Target, the export-related chaperone CsaA: MATIDDFKKLDIRVGKIIVVEDFPEARKPAFKITIDFGEEIGLKKSSAQVIKYYKKGDLMGRLVLGVVNFPPRQIGPFISETLTLGVPDLEGDCILIKPDGENAVIGGKLF

Starting nanobody, numbered sequentially along the chain: EVQLVESGGGLVQAGGSLRLSCVASGIKFFTSANAWYRQPPGNERDWVATIKNGNTFDADSVKGRFTVSRDNAKNTLYLQMNSLEPEDTATYYCWDDRDNIWGQGTLVTVSS

Computed backbone of the complex, before any changes:
């Protein structure tokens, strides 16, 4: 059973997508995204399998949540530096998570 | 009202150069991230280059040929395009991250 101390081990932050690129090397359809997590954390790159619901224009400027304290992962030539959070639709495809309110702070920690 | 207006597009021969400008009006514009995207005929918009806090990032397809810059006093974003190729033909769009605002675009046509 998980405890509050387990939850506190994850560093999950609000970020804003500022770059979206095609990711043709990916085994499943995906974008490469660069997320701004604010001055303390900086920019982090991620891959995101979100092509079903999101075109590049829908992603630009979008607030997301990401785990920022995992070790980097090599995905072919790409190094993933953050896990962008999503939830599944009925078919298991990703719907991104964002803050509900307008005043969320870039770099703000999930609690 | 915030508006982004691109200019500087036109017809140029392969190997040539153009400088695009994007002027912001309605608000102080350059406190976070700005970018250029381009849309080739019949295709989606592709990322070209981004500037944030004086740091620049560019797509592999334009690396070494295109340079993004910003003049905060003039509320203007620039794209210097050198060594143009026919594949660079597209409508070029300016973007500001604050309100996810796009300009109307400026057409660049590179003839062979």
């Amino acid at each position: 059973m998980a405890t509050i101390d387990d939850f506190k081990k994850l560093d999950i932050r609000v970020g804003k997508i500022i770059v979206v690129e095609d990711f043709p090397e990916a085994r499943k359809p995906a974008f490469k995204i660069t997320i701004d997590f604010g001055e303390e954390i900086g920019l982090k790159k991620s891959s995101a399998q979100v092509i079903k619901y999101y075109k590049k224009g829908d992603l630009m400027g979008r607030l997301v949540l990401g785990v920022v304290n995992f070790p980097p992962r090599q995905i072919g030539p790409f190094i993933s530096e953050t896990l962008t959070l999503g939830v599944p639709d009925l078919e298991g495809d990703c719907i991104l998570i964002k803050p509900d309110g307008e005043n969320a702070v870039i770099g703000g920690k999930l609690f | 009202e915030v508006q982004l207006v691109e200019s500087g597009g036109g017809l140029v021969q392969a190997g040539g150069s153009l400088r695009l400008s994007c002027v912001a009006s309605g608000i102080k514009f350059f406190t976070s991230a700005n970018a250029w995207y381009r849309q080739p005929p019949g295709n989606e918009r592709d990322w070209v280059a981004t500037i944030k806090n004086g740091n620049t990032f560019d797509a592999d397809s334009v690396k070494g040929r295109f340079t993004v810059s910003r003049d905060n006093a003039k509320n203007t974003l620039y794209l210097q395009m050198n060594s143009l190729e026919p594949e660079d033909t597209a409508t070029y769009y300016c973007w500001d991250d604050r309100d996810n605002i796009w300009g109307q675009g400026t057409l660049v046509t590179v003839s062979s």

All structures and binding effects described here were computed, and none was measured.

The first mutant was A33L+W95V. In the starting nanobody, the initial reference, Ala33 of CDR1 rested on target Ile18, and Trp95 of CDR3 covered target Ile18, Met60 and Gly61. After these substitutions, the binder showed a large loss in predicted affinity. It could not be placed reliably on the target. Valine probably left much of this hydrophobic patch uncovered, and leucine may have crowded it.

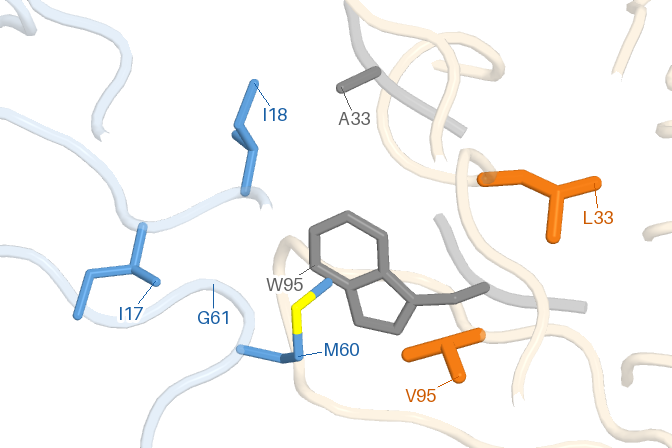
W95V and A33L near target Ile18, Met60 and Gly61, with old side chains gray, new ones orange and target residues blue. Only one of the repeated predictions is pictured each time, with dashes for its possible hydrogen bonds; the description keeps to bonds found in a majority of the models.

W95A+D97N replaced the same tryptophan along with CDR3 Asp97, whose backbone hydrogen-bonded to target Lys16. The pair left the nanobody a far weaker predicted binder. No dependable complex emerged. Removing the broad indole ring seemed the likelier cause, although neither substitution was tested alone.

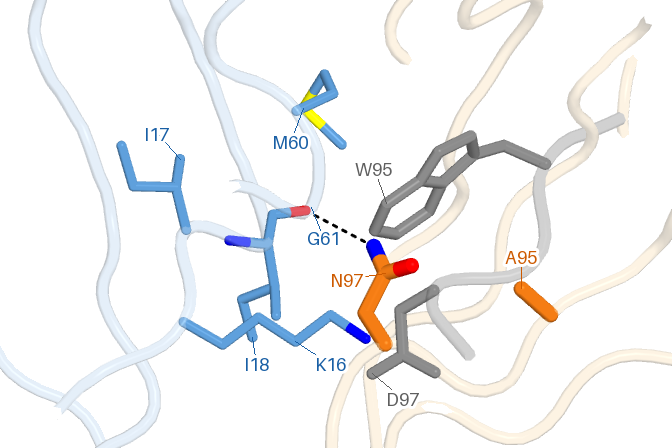
D97N and W95A near target Lys16, Ile18, Met60 and Gly61.

F57Y+W95V+D97Q changed those two CDR3 positions again, plus CDR2 Phe57, which lay against target Leu43. When the binder carried all three, its computed affinity fell sharply. Its position was uncertain. Every mutant lacking Trp95 had now fared badly, suggesting that small side chains could not stand in for the ring.

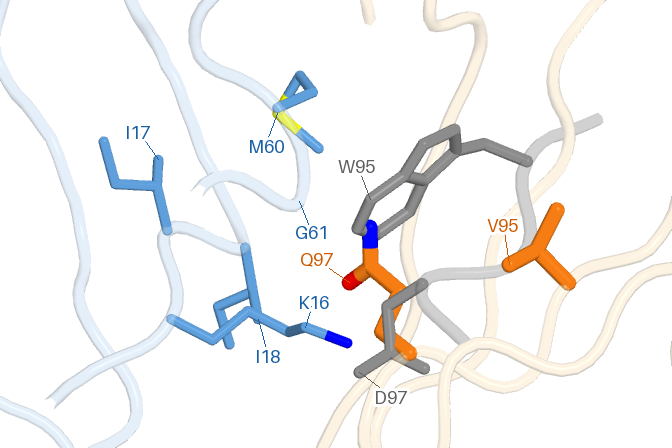
D97Q and W95V beside target Lys16, Ile18, Met60 and Gly61.

T50S+F57L+R98L altered CDR2 Thr50, which sat on target Val19, Phe57 on target Leu43, and CDR3 Arg98, which grazed target Lys16. This mutant showed much poorer predicted binding. Its contacts could not be established, but serine lacks threonine's methyl group and may have covered the target valine less well.

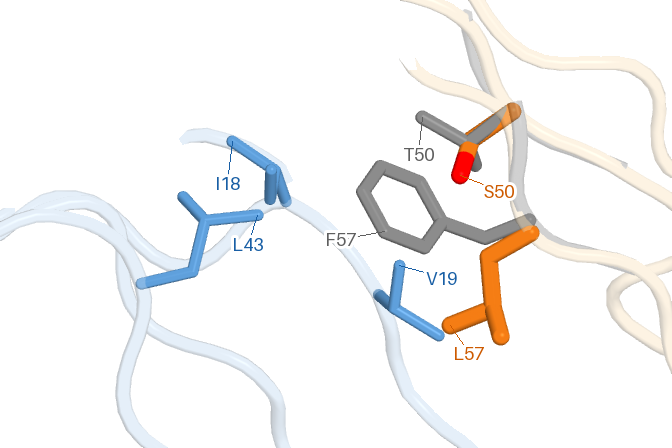
F57L and T50S laid onto the reference pose, near target Ile18, Val19 and Leu43.

T50R+K52V+R98K revisited Thr50 and Arg98 and replaced CDR2 Lys52, which leaned on target Asp36 and Leu43 and formed a salt bridge with the aspartate. After these changes, modelled affinity dropped far below that of the reference. No trustworthy pose was found. Valine cannot form a salt bridge, and arginine may have been too large and polar beside target Val19.

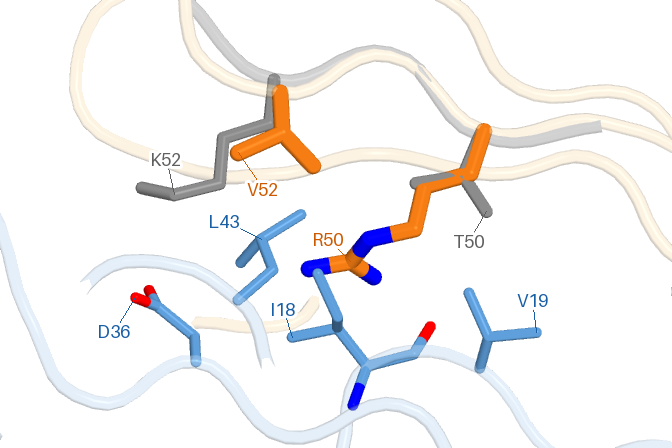
T50R and K52V laid onto the reference pose, near target Val19, Asp36 and Leu43.

A33I+K52P changed the alanine on target Ile18 and the lysine paired with target Asp36. It left the nanobody a much weaker binder in the prediction. The binding geometry was unresolved. Proline removed the positive charge and may have distorted CDR2, while isoleucine added bulk that might not have fitted.

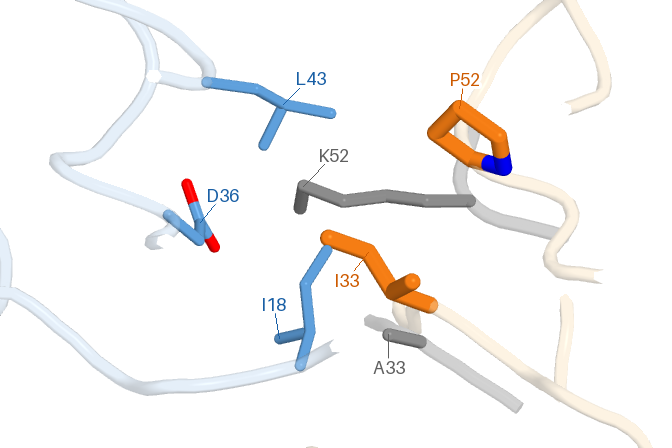
A33I and K52P beside target Ile18, Asp36 and Leu43.

R98K+N100D replaced Arg98, at the edge of target Lys16, and CDR3 Asn100, which hydrogen-bonded to the backbone of target Met60. With both in place, expected affinity fell steeply. The model could not settle on a complex. Unlike asparagine, a charged aspartate side chain cannot donate a hydrogen bond, which may have broken the backbone link.

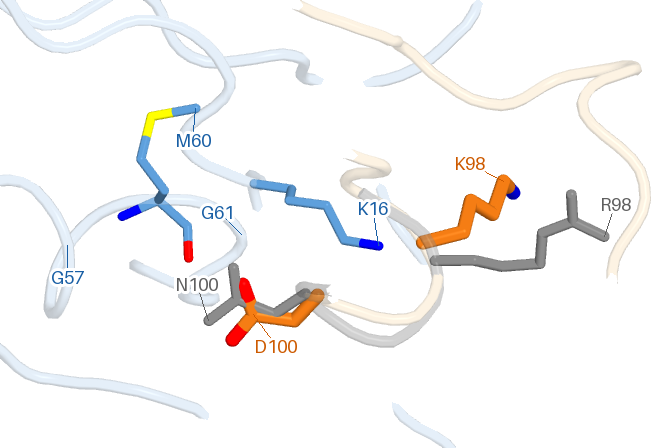
N100D and R98K laid onto the reference pose, near target Lys16, Met60 and Gly61.

F29L+D97S changed CDR1 Phe29, which had no lasting target contact, and Asp97, bonded through its backbone to target Lys16. The mutant showed better predicted binding and became the reference. Leu29 made no steady contact either, and Ser97 kept the bond. The contacts did not explain the gain, though removing a negative charge near target Asp36 may have helped.

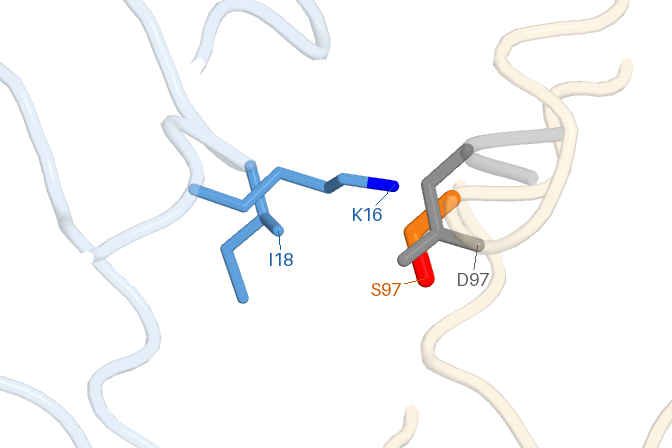
D97S beside target Lys16 and Ile18.

N53Q+S97F replaced the new serine at target Lys16 and CDR2 Asn53, which had initially hydrogen-bonded to target Glu39 but had no stable partner in this reference. After these substitutions, the binder showed a large loss in computed affinity. No reliable pose remained. A phenyl ring at position 97 may have been too bulky for the loop's close approach.

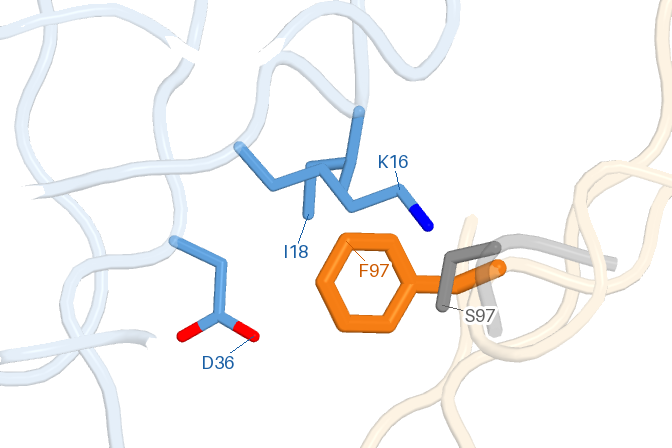
S97F near target Lys16, Ile18 and Asp36.

T50I+N53D+F57Y changed Thr50, now only brushing target Ile18 and Val19, the unpartnered Asn53, and Phe57 on target Leu43. It left a far weaker predicted binder, whose placement was unclear. Asp53 may have been repelled by target Glu39, or the two larger side chains may have crowded the interface.

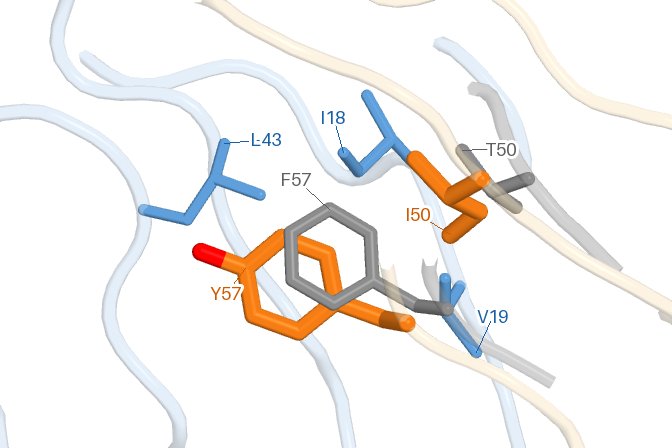
T50I and F57Y near target Ile18, Val19 and Leu43.

T56I+D58Y+R98E altered CDR2 Thr56 and Asp58, neither in regular contact with the target, and Arg98 beside target Lys16. When the binder carried these, its predicted affinity fell a long way. There was no credible complex to explain why. Glutamate might have been expected to attract the target lysine, but any such benefit was evidently outweighed.

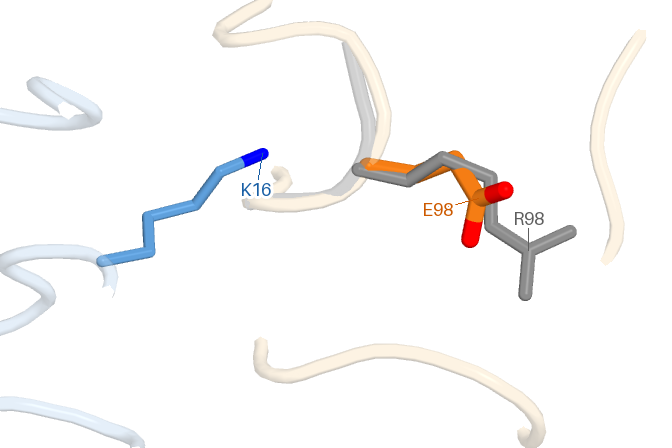
R98E laid onto the reference pose, beside target Lys16.

F57L+R98K+D99E replaced Phe57 on target Leu43, Arg98 near target Lys16, and CDR3 Asp99, which had no consistent contact. This mutant showed better modelled binding and became the reference. Leu57 lightly touched target Val19, Thr34 and Leu43, Lys98 grazed target Lys16, and Glu99 stayed free, while binder Lys52 came off target Leu43. These light contacts offered no clear reason for the gain. F57L and R98K had both appeared in much weaker mutants, pointing to their companion substitutions as the trouble there.

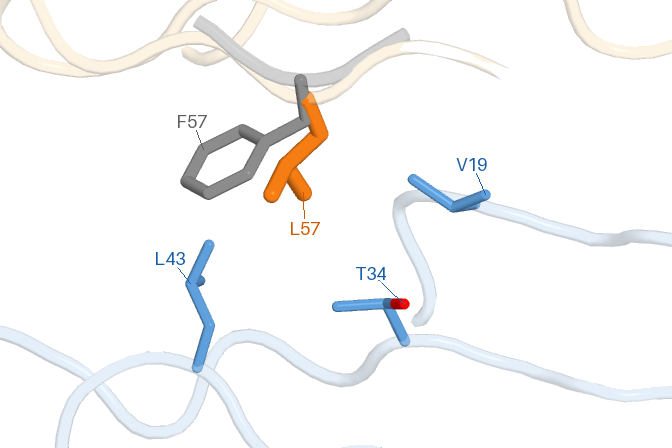
F57L among target Val19, Thr34 and Leu43.

A33I+L57W+S97P changed Ala33 on target Ile18, Leu57 near target Leu43, and Ser97 at target Lys16. After these substitutions, the binder showed a large loss in expected affinity. Ile33 met target Ile18 and Asp36, Trp57 met target Leu43, and Pro97 kept the backbone bond while touching target Ile18. However, framework Tyr37 switched its hydrogen bond from the backbone of target Val20 to that of Ile18. Framework Arg45 lost its backbone bond to target Lys56, and Lys52 no longer pressed against target Asp36. The new packing apparently came at the price of shifting the binder.

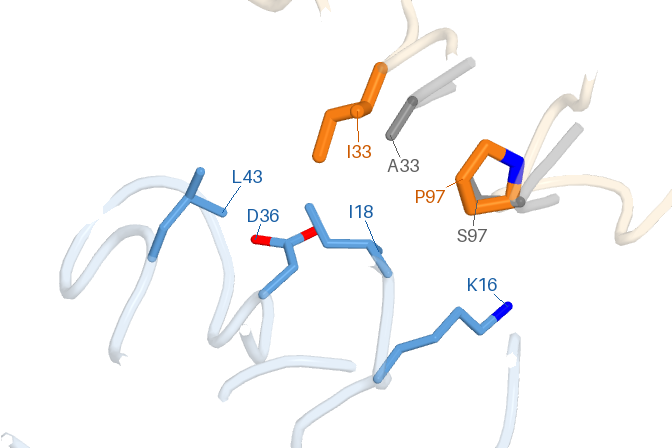
A33I and S97P near target Lys16, Ile18 and Asp36.

L57F+S97D+K98R restored three starting residues, replacing Leu57 near target Leu43 and Ser97 and Lys98 at target Lys16. It left the nanobody a weaker predicted binder. Phe57 and Lys52 regained their packing against target Leu43. Asp97 kept the backbone bond and touched target Ile18, but lay close to target Asp36. Repulsion between the two carboxylates would fit both this loss and the earlier gain with D97S, though neither mutant isolated it.

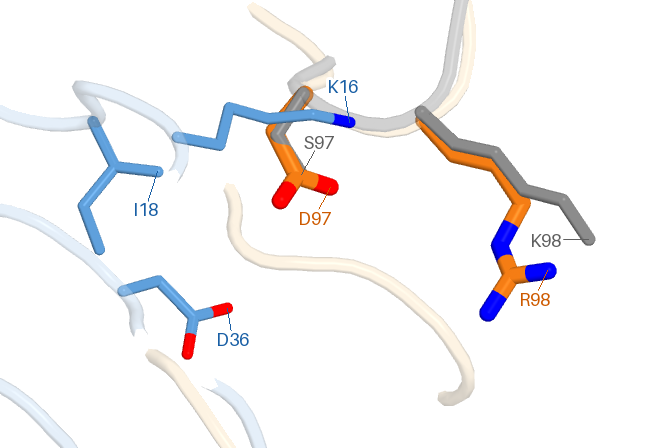
S97D and K98R near target Lys16, Ile18 and Asp36.

N53Y+L57F+S97P replaced Asn53, which in this reference again hydrogen-bonded to target Glu39, along with Leu57 and Ser97. With these in place, computed affinity fell sharply. Tyr53, Phe57 and Pro97 lay against target Glu39, Leu43 and Ile18, respectively. Binder Tyr37 switched partners as before, and the bonds from Arg45 to target Lys56 and from Asn100 to target Met60 disappeared. The recurring shift cast suspicion on the rigid proline.

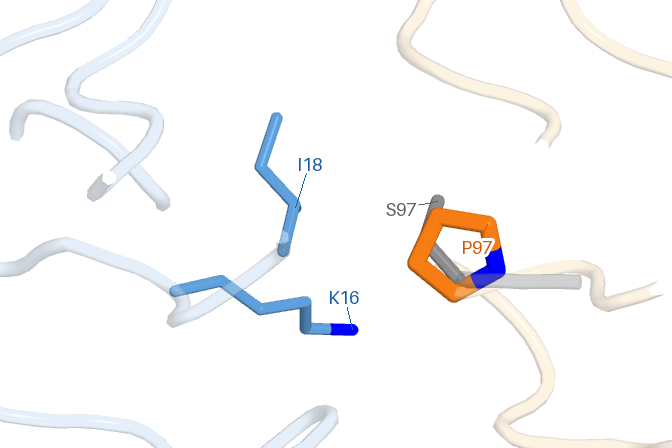
S97P beside target Lys16 and Ile18.

K98Q+N100W changed Lys98, which skimmed target Lys16, and Asn100, bonded to the backbone of target Met60. The mutant showed much poorer predicted binding and could not be positioned with confidence. Together with the N100D mutant, it suggested that position 100 suited a small, neutral hydrogen-bond donor.

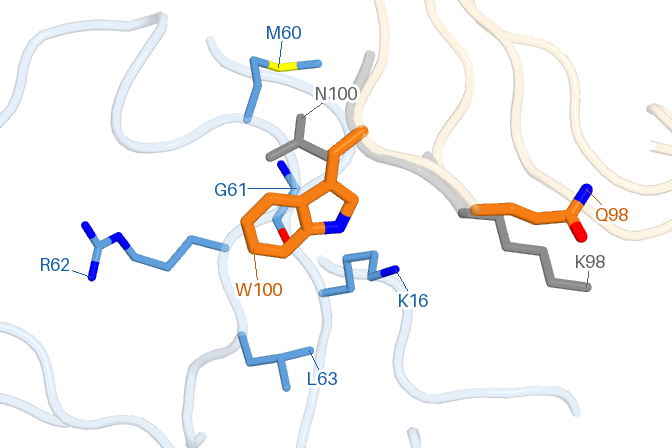
N100W and K98Q near target Lys16, Met60, Gly61 and Arg62.

N53A+S97Y+K98P replaced Asn53 at target Glu39 and both CDR3 residues at target Lys16. After these changes, the binder showed a large loss in modelled affinity. Ala53 had no steady partner, and Pro98 only brushed target Lys16. Tyr97 kept the backbone bond, spread over target Lys16, Ile18 and Asp36, and hydrogen-bonded to the aspartate. Yet Ala33 left target Ile18 and Arg45 lost its bond to target Lys56, so the ring or the neighboring proline may have levered the binder out of place.

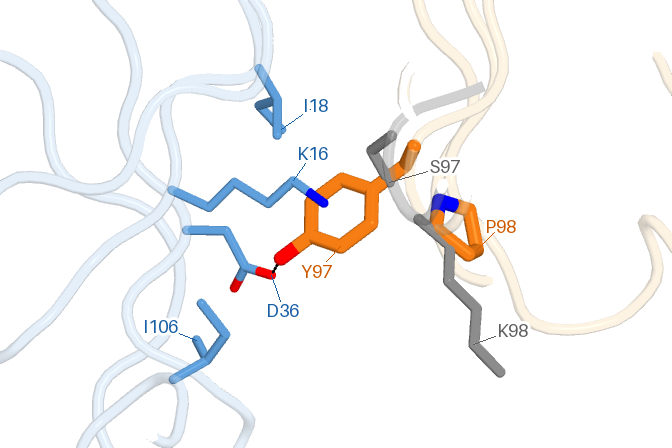
S97Y and K98P near target Lys16, Ile18 and Asp36.

N53A+S97P+N100Y changed three residues that hydrogen-bonded to target Glu39, Lys16 and Met60, respectively. It left a far weaker binder in the prediction. Ala53 lost its contact, Pro97 added one with target Ile18, and Tyr100 bonded to target Lys16 and the backbone of target Gly61. Binder Ala33 and Arg45 again lost their interactions, and Tyr37 switched partners, as in every Pro97 mutant. The new bonds apparently could not repay that displacement.

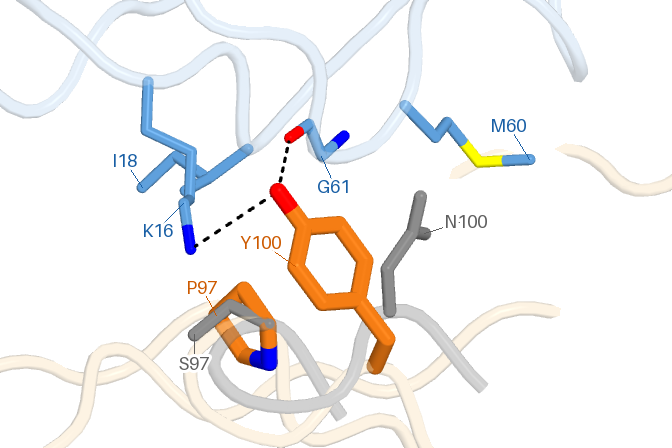
N100Y and S97P near target Lys16, Ile18, Met60 and Gly61.

T31G+N53G+T56I replaced CDR1 Thr31 and CDR2 Thr56, neither with a lasting target contact, and Asn53, bonded to target Glu39. When the binder carried these, its predicted affinity rose, and it became the reference. None of the new residues touched the target consistently. Binder Asn55 now rested on target Leu43, while Lys52 lost its packing against target Asp36 but kept the salt bridge. Glycine may have let CDR2 settle differently, although no single substitution could be credited.

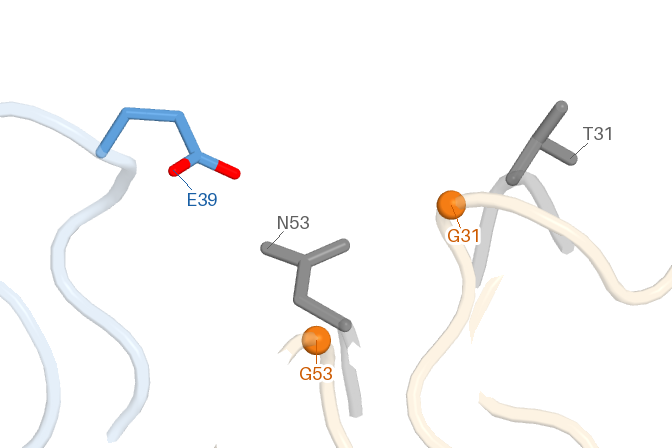
N53G and T31G, shown with target Glu39.

That mutant was the best design overall, with far better predicted binding than the start and a confidently modelled interface. It carried F29L+T31G+N53G+T56I+F57L+D97S+R98K+D99E.

Final nanobody: EVQLVESGGGLVQAGGSLRLSCVASGIKLFGSANAWYRQPPGNERDWVATIKGGNILDADSVKGRFTVSRDNAKNTLYLQMNSLEPEDTATYYCWDSKENIWGQGTLVTVSS

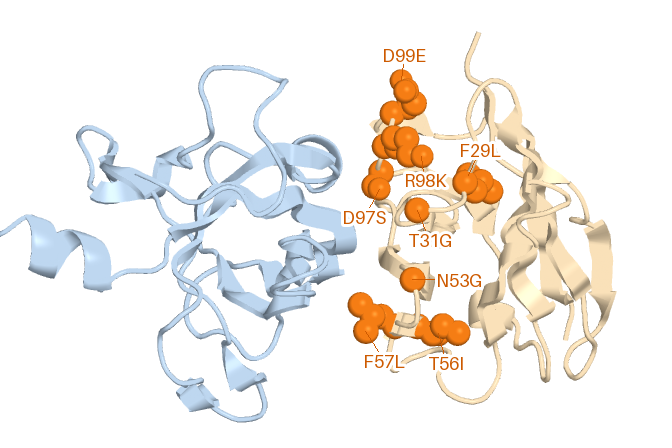
The final complex, with the target pale blue, the binder pale orange and side chains that differ from the start as orange spheres.

The predictions favored a binder that covered CsaA's hydrophobic patch with aromatic rings: Trp95 on target Ile18, Met60 and Gly61, Trp47 on target Val19 and Glu21, and Tyr37 and Trp102 on target Met60. The last three were framework residues and were never varied. Beside the rings, compact Ala33 and Thr50 suited target Ile18 and Val19.

The favored polar links were salt bridges from Lys52 to target Asp36 and from Asp46 to target Lys56, hydrogen bonds from Tyr37 and Asn100 to the backbones of target Val20 and Met60, and backbone bonds from Arg45 and Ser97 to target Lys56 and Lys16. Position 97 did best with small, neutral serine, whereas the bond to target Glu39 and an aromatic ring at position 57 appeared dispensable.

Because substitutions always came in groups, these preferences were inferences. The predictions argued against shrinking Trp95, enlarging Ala33, replacing Thr50, Lys52 or Asn100, and putting an acid, a proline or an aromatic ring at position 97. Extra local contacts did not improve predicted binding when the framework lost its own bonds to the target.